Client: The target is dynein light chain from Opisthorchiidae: MCAFVDIKATDFDTDWQEELAELIYEAACRSVSSRRTPAYLERQLRLRFGSGWTAMVSDDPLNLDWKSKRNFLYAVVGTRAFLVCRTGSRND

The starting nanobody, numbered sequentially, is: QVQLQESGGGLVQAGGSLRLSCVASGRDSNLYNMVWFRQAPGKERKFVAAIYGTRTFYAESVKGRFTISRDNAKNTVHLQMNSLKPEDTAVYYCHSVNTLLEAEYWGKGTQVTVSS

Predicted complex (target, then binder):
């Protein structure tokens, strides 16, 4: 059974957190290869919410620098860390 | 097949309010996934607000001023826009995605113009 999405840090509100957690769960637990997981997340977010999303995945949580990000959600599923940010269309 | 039609746009003074509507029709036209985007002249189309099931989502620039809501009985989604600013001037589009088919549906847009 795939682990729950454990949100570690975010500046998104509750509705964003719930939606992003569901997408992360789908990507981590139900979708295709882990190599394509960031692209899958970015595509699903773009379809739903428009451009400007970046997704990063790592087997080492220390490799994802969430402390420098805004409009972000950082979560862990089992041993894998996920960082999703909205950075594009609003600021440049 | 889903057809989307926006209404409620117009010209308004800064500080004023408008209420946009998006009516969905056609086969499988449930409004569980409905998004508003806007496009200012010369700019890319940008996310404004969305309603997915019971969850609502807002761009930071409109949070607290805009409210998205759904009337399931009429297959209609509304965008209440309060405290309008000239920066809100754009064509507003309603948008729906069928995630199983990965198909996107767009309305034709409704113009909102906010004068100072």
């Amino acid at each position: 059974m795939c682990a729950f999405v454990d949100i570690k840090a975010t500046d998104f509100d509750t509705d964003w957190q719930e939606e992003l957690a569901e997408l992360i769960y789908e990507a981590a637990c139900r979708s295709v290869s882990s190599r394509r997981t960031p692209a899958y997340l970015e595509r699903q977010l773009r379809l739903r919410f428009g451009s400007g999303w970046t997704a990063m995945v790592s087997d080492d949580p220390l490799n994802l620098d969430w402390k420098s990000k805004r409009n972000f959600l950082y979560a862990v599923v089992g041993t894998r860390a996920f960082l999703v940010c909205r950075t594009g269309s609003r600021n440049d | 097949q889903v057809q989307l039609q926006e209404s409620g746009g117009g010209l308004v003074q800064a500080g004023g309010s408008l209420r946009l509507s998006c009516v969905a029709s056609g086969r499988d036209s449930n409004l569980y996934n409905m998004v508003w985007f806007r496009q200012a002249p010369g700019k890319e189309r940008k996310f404004v607000a969305a309603i997915y099931g019971t969850r609502t989502f807002y761009a930071e620039s409109v949070k607290g001023r805009f409210t998205i809501s759904r009337d399931n009985a009429k297959n209609t989604v509304h965008l209440q826009m309060n405290s309008l600013k000239p920066e809100d001037t754009a064509v507003y589009y309603c948008h729906s995605v069928n995630t199983l088919l990965e198909a996107e549906y767009w309305g034709k847009g409704t113009q909102v113009t906010v004068s100072s």

Consultant: Every structure here, and every gain, loss or tie, is a computed estimate rather than a measurement.

Client: The first mutation is V35E, in the binder's CDR1, where the valine only grazes the target's Arg48. What happens?

Consultant: The mutant ranks far worse, so the starting design remains the current lead. No reliable pose emerges. One possibility is that a charged glutamate is costly to bury where a small nonpolar side chain sat.

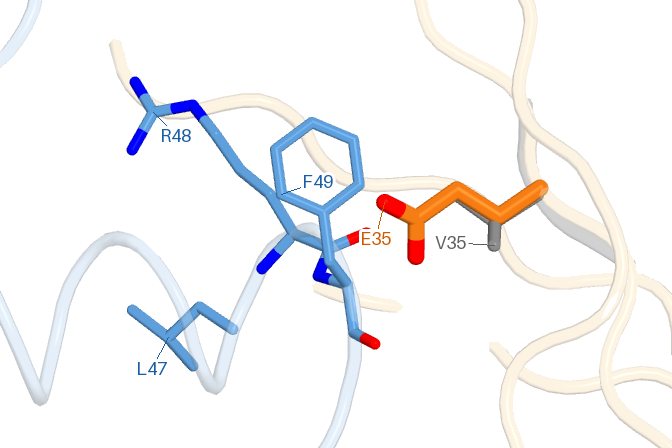
V35E overlaid on the earlier pose near target Leu47, Arg48 and Phe49, with the old side chain gray, the new one orange and target residues blue. Each close-up shows one of several predicted models, with close polar atoms joined by dashes; some don't hold up in repeat predictions, and the text doesn't count them.

Client: What about N33Y, also in CDR1? Asn33 has no consistent contact with the target.

Consultant: That ranks far better and becomes the current lead. Tyr33 hydrogen-bonds to the target's Glu19 and Arg48 and rests against both, as well as Phe49. The binder's Tyr52 gives up its packing against Arg48 and Phe49. Tyrosine probably helps by combining a ring for packing with a polar tip, linking two helical stretches of the target.

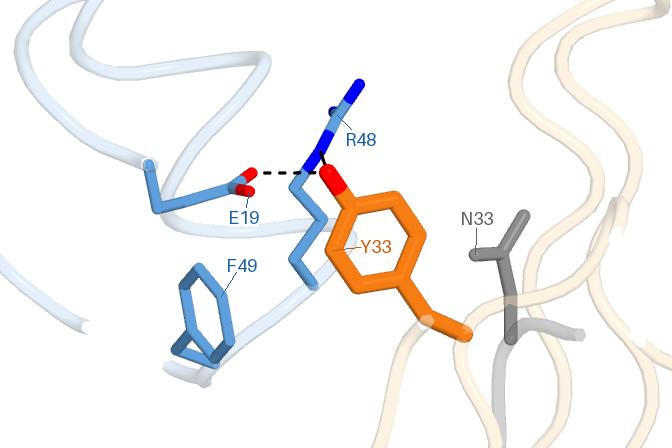
N33Y with target Glu19, Arg48 and Phe49.

Client: Suppose Y33N takes that ring away again, alongside R55K in CDR2. Arg55 forms salt bridges with target Glu18, Glu19 and Glu22 and lies against Asp15 and Glu18.

Consultant: The pair ranks far worse. The pose shifts, Asn33 has no lasting contact, and Lys55 touches Glu18 but keeps only the Glu22 salt bridge. Losing the tyrosine could explain much of the drop, so the lysine's share is unclear.

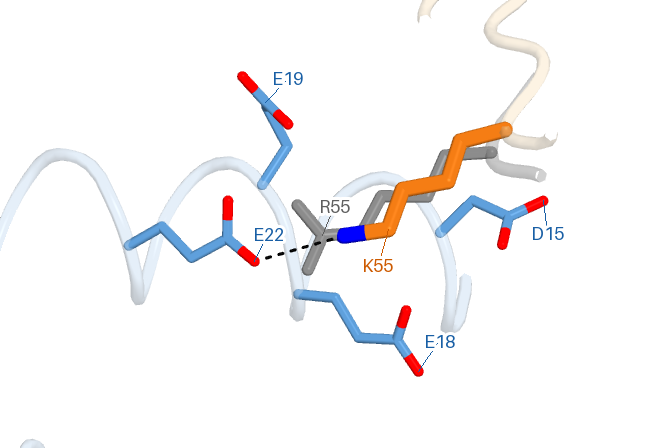
R55K with target Asp15, Glu18, Glu19 and Glu22.

Client: Phe57, in CDR2, nestles against the target's Asp15, Trp16, Glu19 and Phe49. How does F57Q fare?

Consultant: Far worse than the current lead, and the binder cannot be placed with confidence. A polar amide is likely a poor substitute for a ring beside the target's aromatic Trp16 and Phe49.

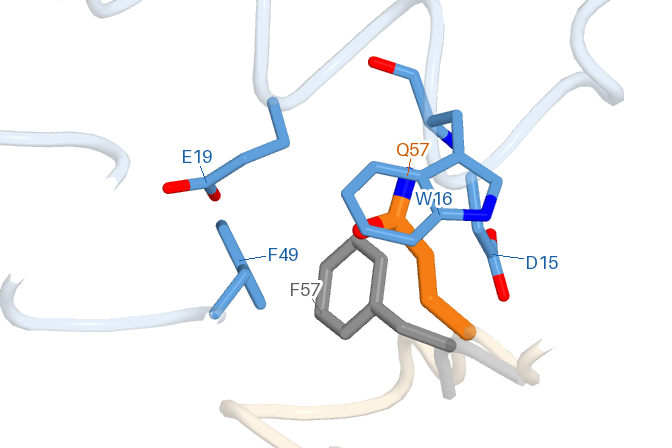
F57Q superimposed on the earlier pose, with target Asp15, Trp16, Glu19 and Phe49.

Client: And F57I, with isoleucine facing those same four residues?

Consultant: It also ranks far worse. Ile57 reaches Asp15, Trp16 and Glu19 but misses Phe49. The binder's Ala50 loses Phe49 too, and its Arg55 stops packing against Asp15 and Glu18, although its Lys63 gains a salt bridge to Asp15. Being hydrophobic seems insufficient: the side chain may need the shape to reach Phe49.

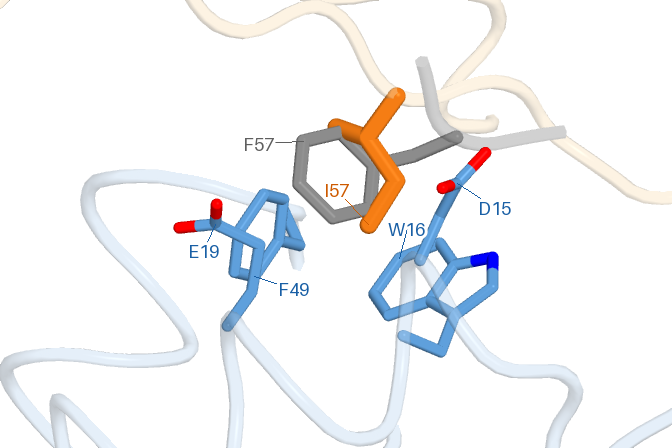
F57I among target Asp15, Trp16, Glu19 and Phe49.

Client: The next mutant pairs Y33V with T99I in CDR3. Tyr33 links target Glu19, Arg48 and Phe49, while Thr99 leans on Arg48.

Consultant: This one ranks far worse, with no dependable pose. Valine has neither tyrosine's reach nor its hydroxyl, which is a plausible cause, but both mutations alter partners of Arg48 and their effects cannot be separated.

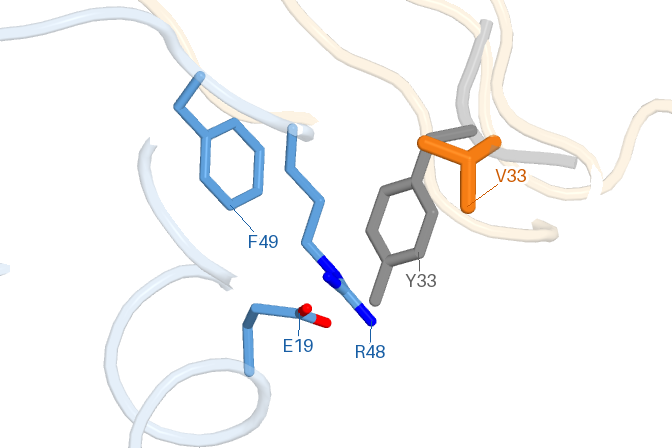
Y33V placed on the earlier pose beside target Glu19, Arg48 and Phe49.

Client: What does T56K do? This CDR2 threonine hydrogen-bonds through its backbone to target Asp15.

Consultant: The ranking is essentially unchanged, and the current lead keeps threonine. Lys56 makes the same backbone bond, which presumably explains why the swap matters so little.

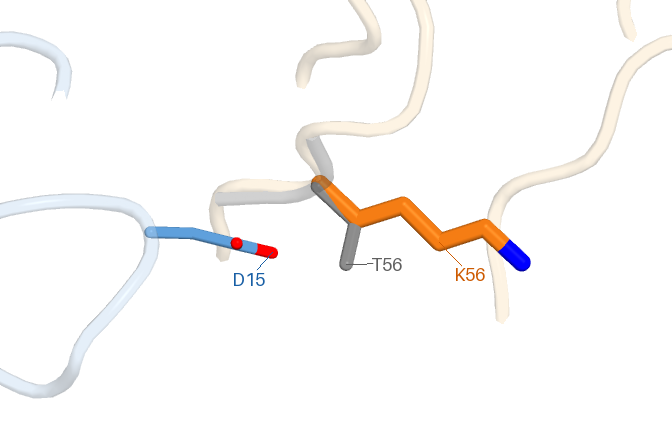
T56K next to target Asp15.

Client: How about Y33W, exchanging one aromatic ring for another against target Glu19, Arg48 and Phe49?

Consultant: Tryptophan ranks far worse and leaves the binder's placement uncertain. Its double ring may be too bulky for the space, and it lacks the hydroxyl. Aromatic character alone does not reproduce what tyrosine offers.

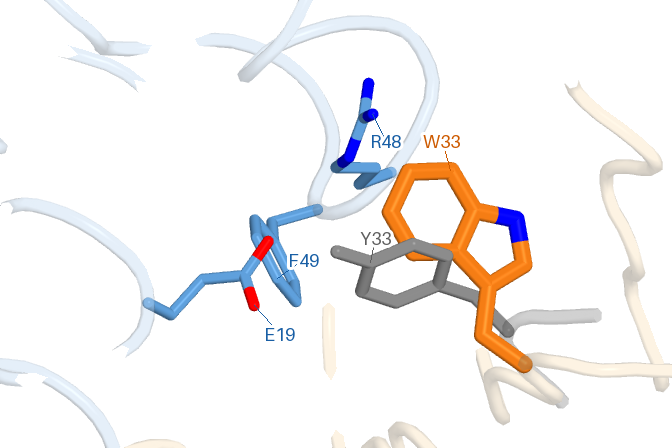
Y33W overlaid on the earlier pose, with target Glu19, Arg48 and Phe49.

Client: Then comes F57N, replacing the ring that sits against target Trp16 and Phe49.

Consultant: The mutant ranks far worse, again without a trustworthy pose. Asparagine is polar like glutamine and shorter still, so the result supports the idea that this patch favors nonpolar packing.

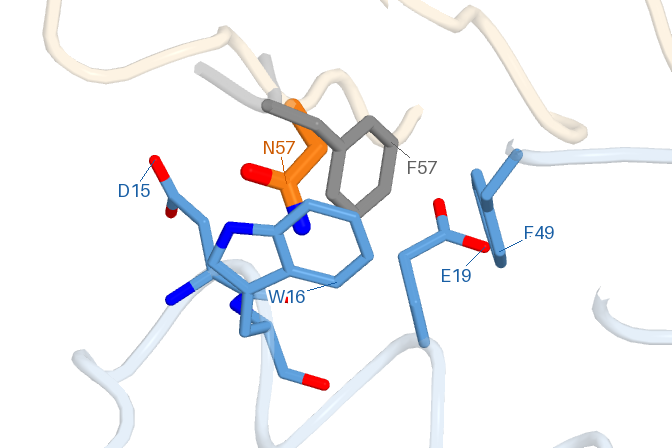
F57N superimposed on the earlier pose near target Asp15, Trp16, Glu19 and Phe49.

Client: What if F57L changes that same ring, together with H95L? His95, in CDR3, hydrogen-bonds to the backbone of target Leu47.

Consultant: Together they rank far worse. Leu57 retains all four of phenylalanine's partners, but Leu95 only brushes Leu47. The binder's Tyr33 loses its bond to target Arg48, and both it and Ala50 lose target Phe49, while the binder's Tyr58 gains a backbone bond to Trp16. I suspect H95L, since a leucine side chain cannot hydrogen-bond, but neither mutation appears alone.

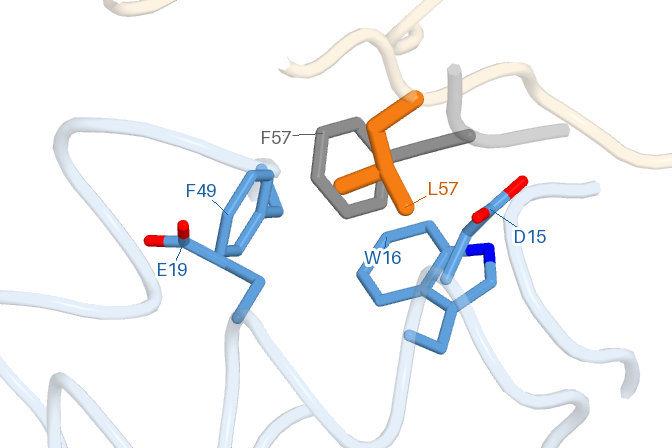
F57L with target Asp15, Trp16, Glu19 and Phe49.

Client: Next are L101T and A103T, both in CDR3. Neither original residue is in regular contact with the target.

Consultant: This mutant ranks better, so the current lead now carries both threonines along with Tyr33. Neither threonine settles against the target, though the binder's Glu102, between them, gains packing against target Leu47. The loop may sit a little differently, but the contacts do not establish the cause or which mutation matters.

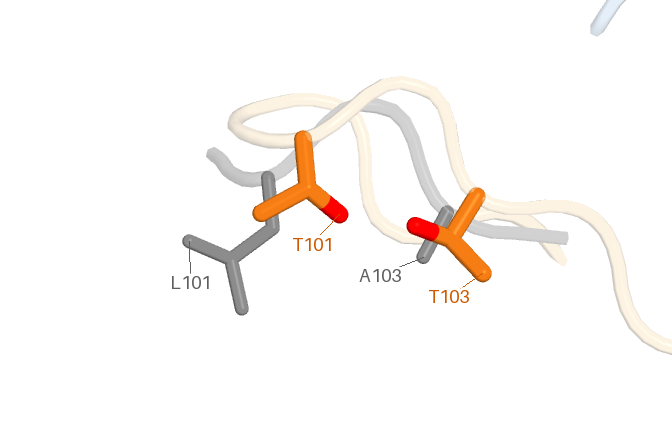
L101T and A103T, with no target residue near enough to draw.

Client: In that design, Val97 of CDR3 rests against target Leu47. What comes of V97A?

Consultant: It ranks far worse. Ala97 hardly reaches Leu47, and the binder's Tyr33 loses its hydrogen bonds to target Glu19 and Arg48, along with its packing against Glu19. Valine's two extra carbons may both cover Leu47 and help keep the tyrosine in position.

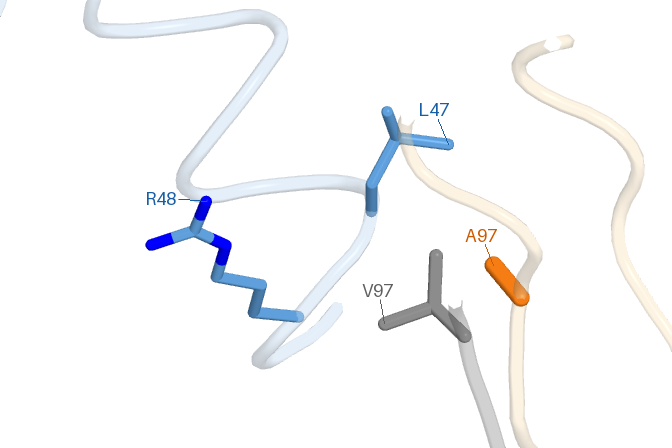
V97A beside target Leu47 and Arg48.

Client: And R55Y, at the arginine that pairs with the target's Glu18, Glu19 and Glu22?

Consultant: The ranking is far worse, and no convincing pose is predicted. A neutral tyrosine cannot form salt bridges, so the likely cost is leaving that acidic cluster without a positive partner.

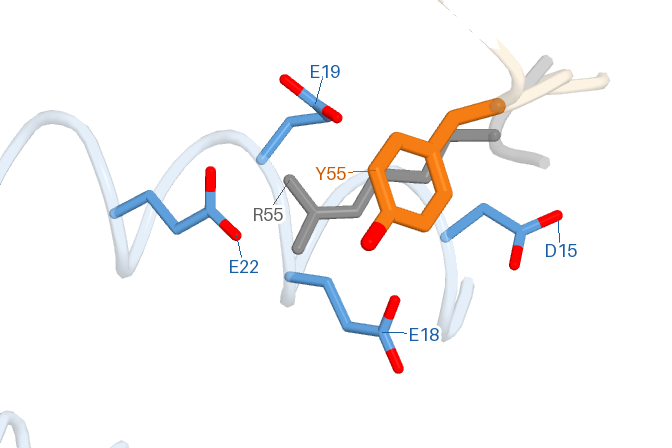
R55Y placed on the earlier pose, with target Asp15, Glu18, Glu19 and Glu22.

Client: Another mutant combines Y33K and F57L. Both original rings touch target Glu19 and Phe49, with Tyr33 also holding Arg48, and Phe57 meeting Asp15 and Trp16.

Consultant: It ranks about level with the current lead and is not carried forward. Lys33 finds no stable partner, but Leu57 keeps all four contacts, and the binder's Tyr52 now packs against Glu19, Arg48 and Phe49. The binder's Ala50 and Val97 lose their packing against target Phe49 and Leu47, respectively. Tyr52 may be standing in for Tyr33, and leucine looks acceptable at 57, at least in this combination.

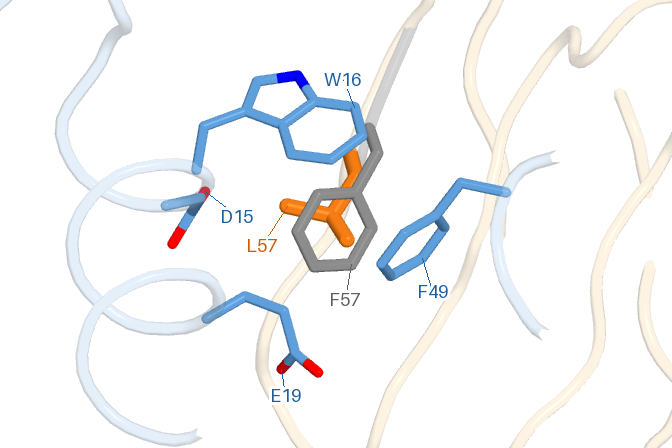
F57L amid target Asp15, Trp16, Glu19 and Phe49.

Client: What about R55H with T56N? Those positions supply the salt bridges to the target's three glutamates and the backbone bond to its Asp15.

Consultant: That combination ranks worse. His55 hydrogen-bonds to and lies against Asp15 and Glu18, but makes no salt bridges, and Asn56 only skims Asp15. A mostly neutral histidine probably replaces just part of arginine's role, though the lost backbone bond could contribute too.

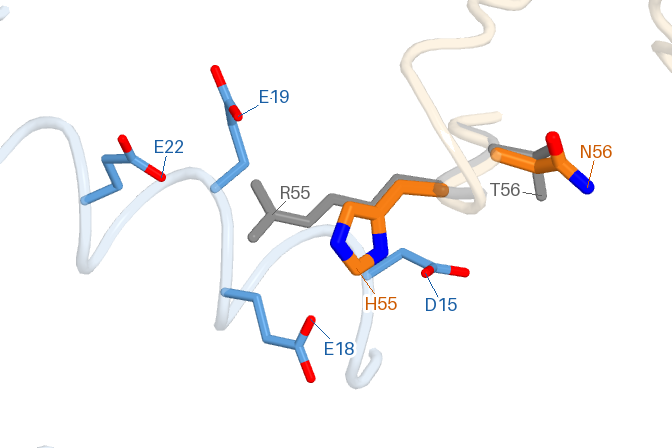
R55H and T56N with target Asp15, Glu18, Glu19 and Glu22.

Client: And R55T with T56Y, at the same two positions facing those acidic residues?

Consultant: They rank far worse, with no pose firm enough to read contacts from. Short, uncharged threonine cannot reproduce arginine's salt bridges, which may account for the drop. An added cost from the bulky tyrosine cannot be excluded.

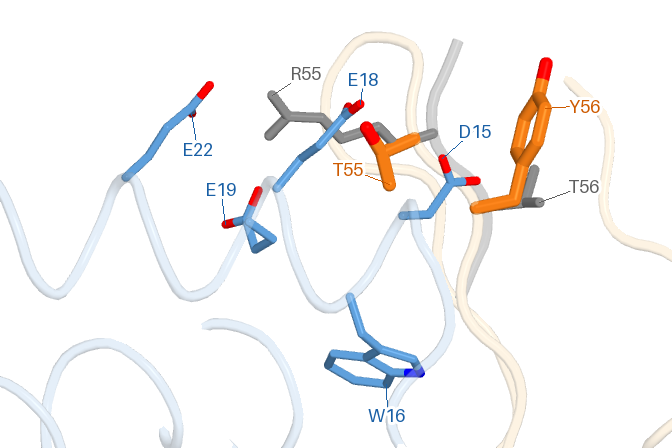
R55T and T56Y overlaid on the earlier pose, with target Asp15, Trp16, Glu18, Glu19 and Glu22.

Client: How does T56R do on its own, given the threonine's backbone bond to target Asp15?

Consultant: It roughly ties with the current lead, so threonine stays. Arg56 preserves the backbone bond and adds no salt bridge. As with lysine, an extra positive charge here appears to bring no benefit, despite the acidic surface nearby.

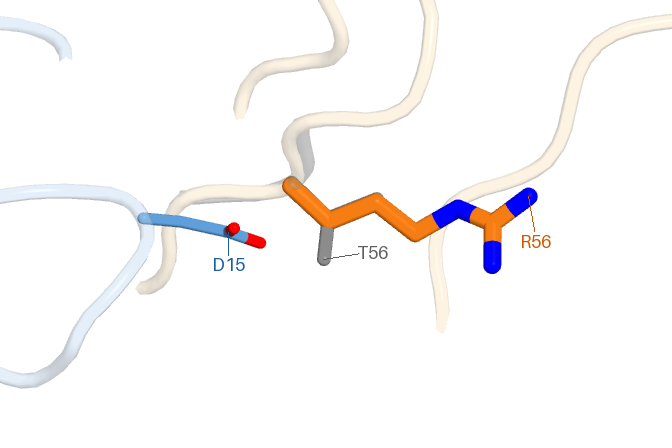
T56R beside target Asp15.

Client: What about E102Y in CDR3? Glu102 has a salt bridge to target Arg43, a hydrogen bond to Gln44 and packing against Leu47.

Consultant: The mutant ranks worse. Tyr102 makes only glancing contact with the target's Tyr40, Gln44 and Leu47, while the binder's Tyr52 picks up packing against Glu19. The ring apparently cannot make up for the lost charge pair and hydrogen bond.

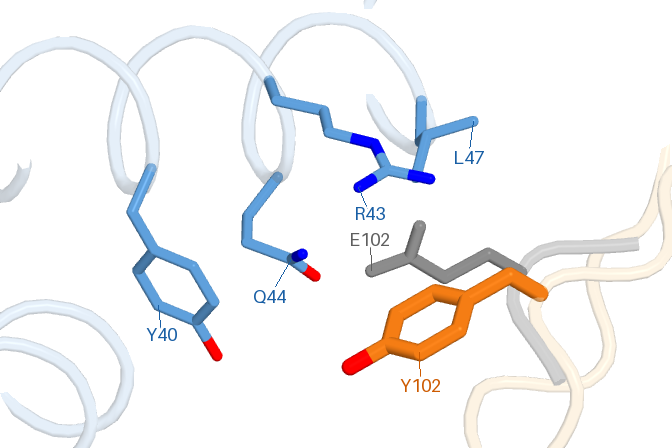
E102Y with target Tyr40, Arg43, Gln44 and Leu47.

Client: Which design comes out best overall?

Consultant: The one carrying N33Y, L101T and A103T. It ranks far better than the start, and its interface is predicted with moderate confidence. Its sequence is: QVQLQESGGGLVQAGGSLRLSCVASGRDSNLYYMVWFRQAPGKERKFVAAIYGTRTFYAESVKGRFTISRDNAKNTVHLQMNSLKPEDTAVYYCHSVNTLTETEYWGKGTQVTVSS

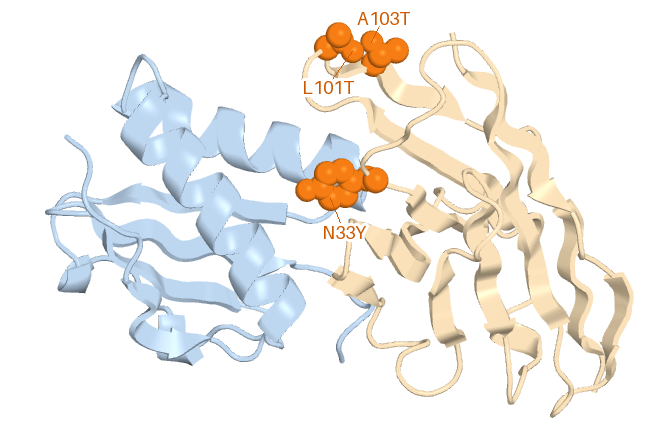
The whole final complex, with the target pale blue, the binder pale orange and the N33Y, L101T and A103T side chains as orange spheres.

Client: So what does this target want from a binder?

Consultant: The predictions favor nonpolar cover over the target's Trp16, Leu47 and Phe49, with matching charges on either side. On the binder, that means phenylalanine at 57 and valine at 97, accompanied by the framework's Phe37 and Phe47, which no mutant probes. Tyrosine is favored at 33, where it both packs and hydrogen-bonds, although Lys33 with Leu57 ranks similarly, perhaps because Tyr52 fills in.

Among polar contacts, the predictions favor the binder's Arg55 against the target's three glutamates, Glu102 against target Arg43, and probably His95 against the backbone of target Leu47. Binder position 56 works through its backbone and accepts lysine or arginine. Threonines at 101 and 103 help as a pair, seemingly indirectly.

The changes to avoid are glutamate at 35, tryptophan or a return to asparagine at 33, polar amides or isoleucine at 57, alanine at 97, and trading the charges at 55 or 102 for neutral side chains.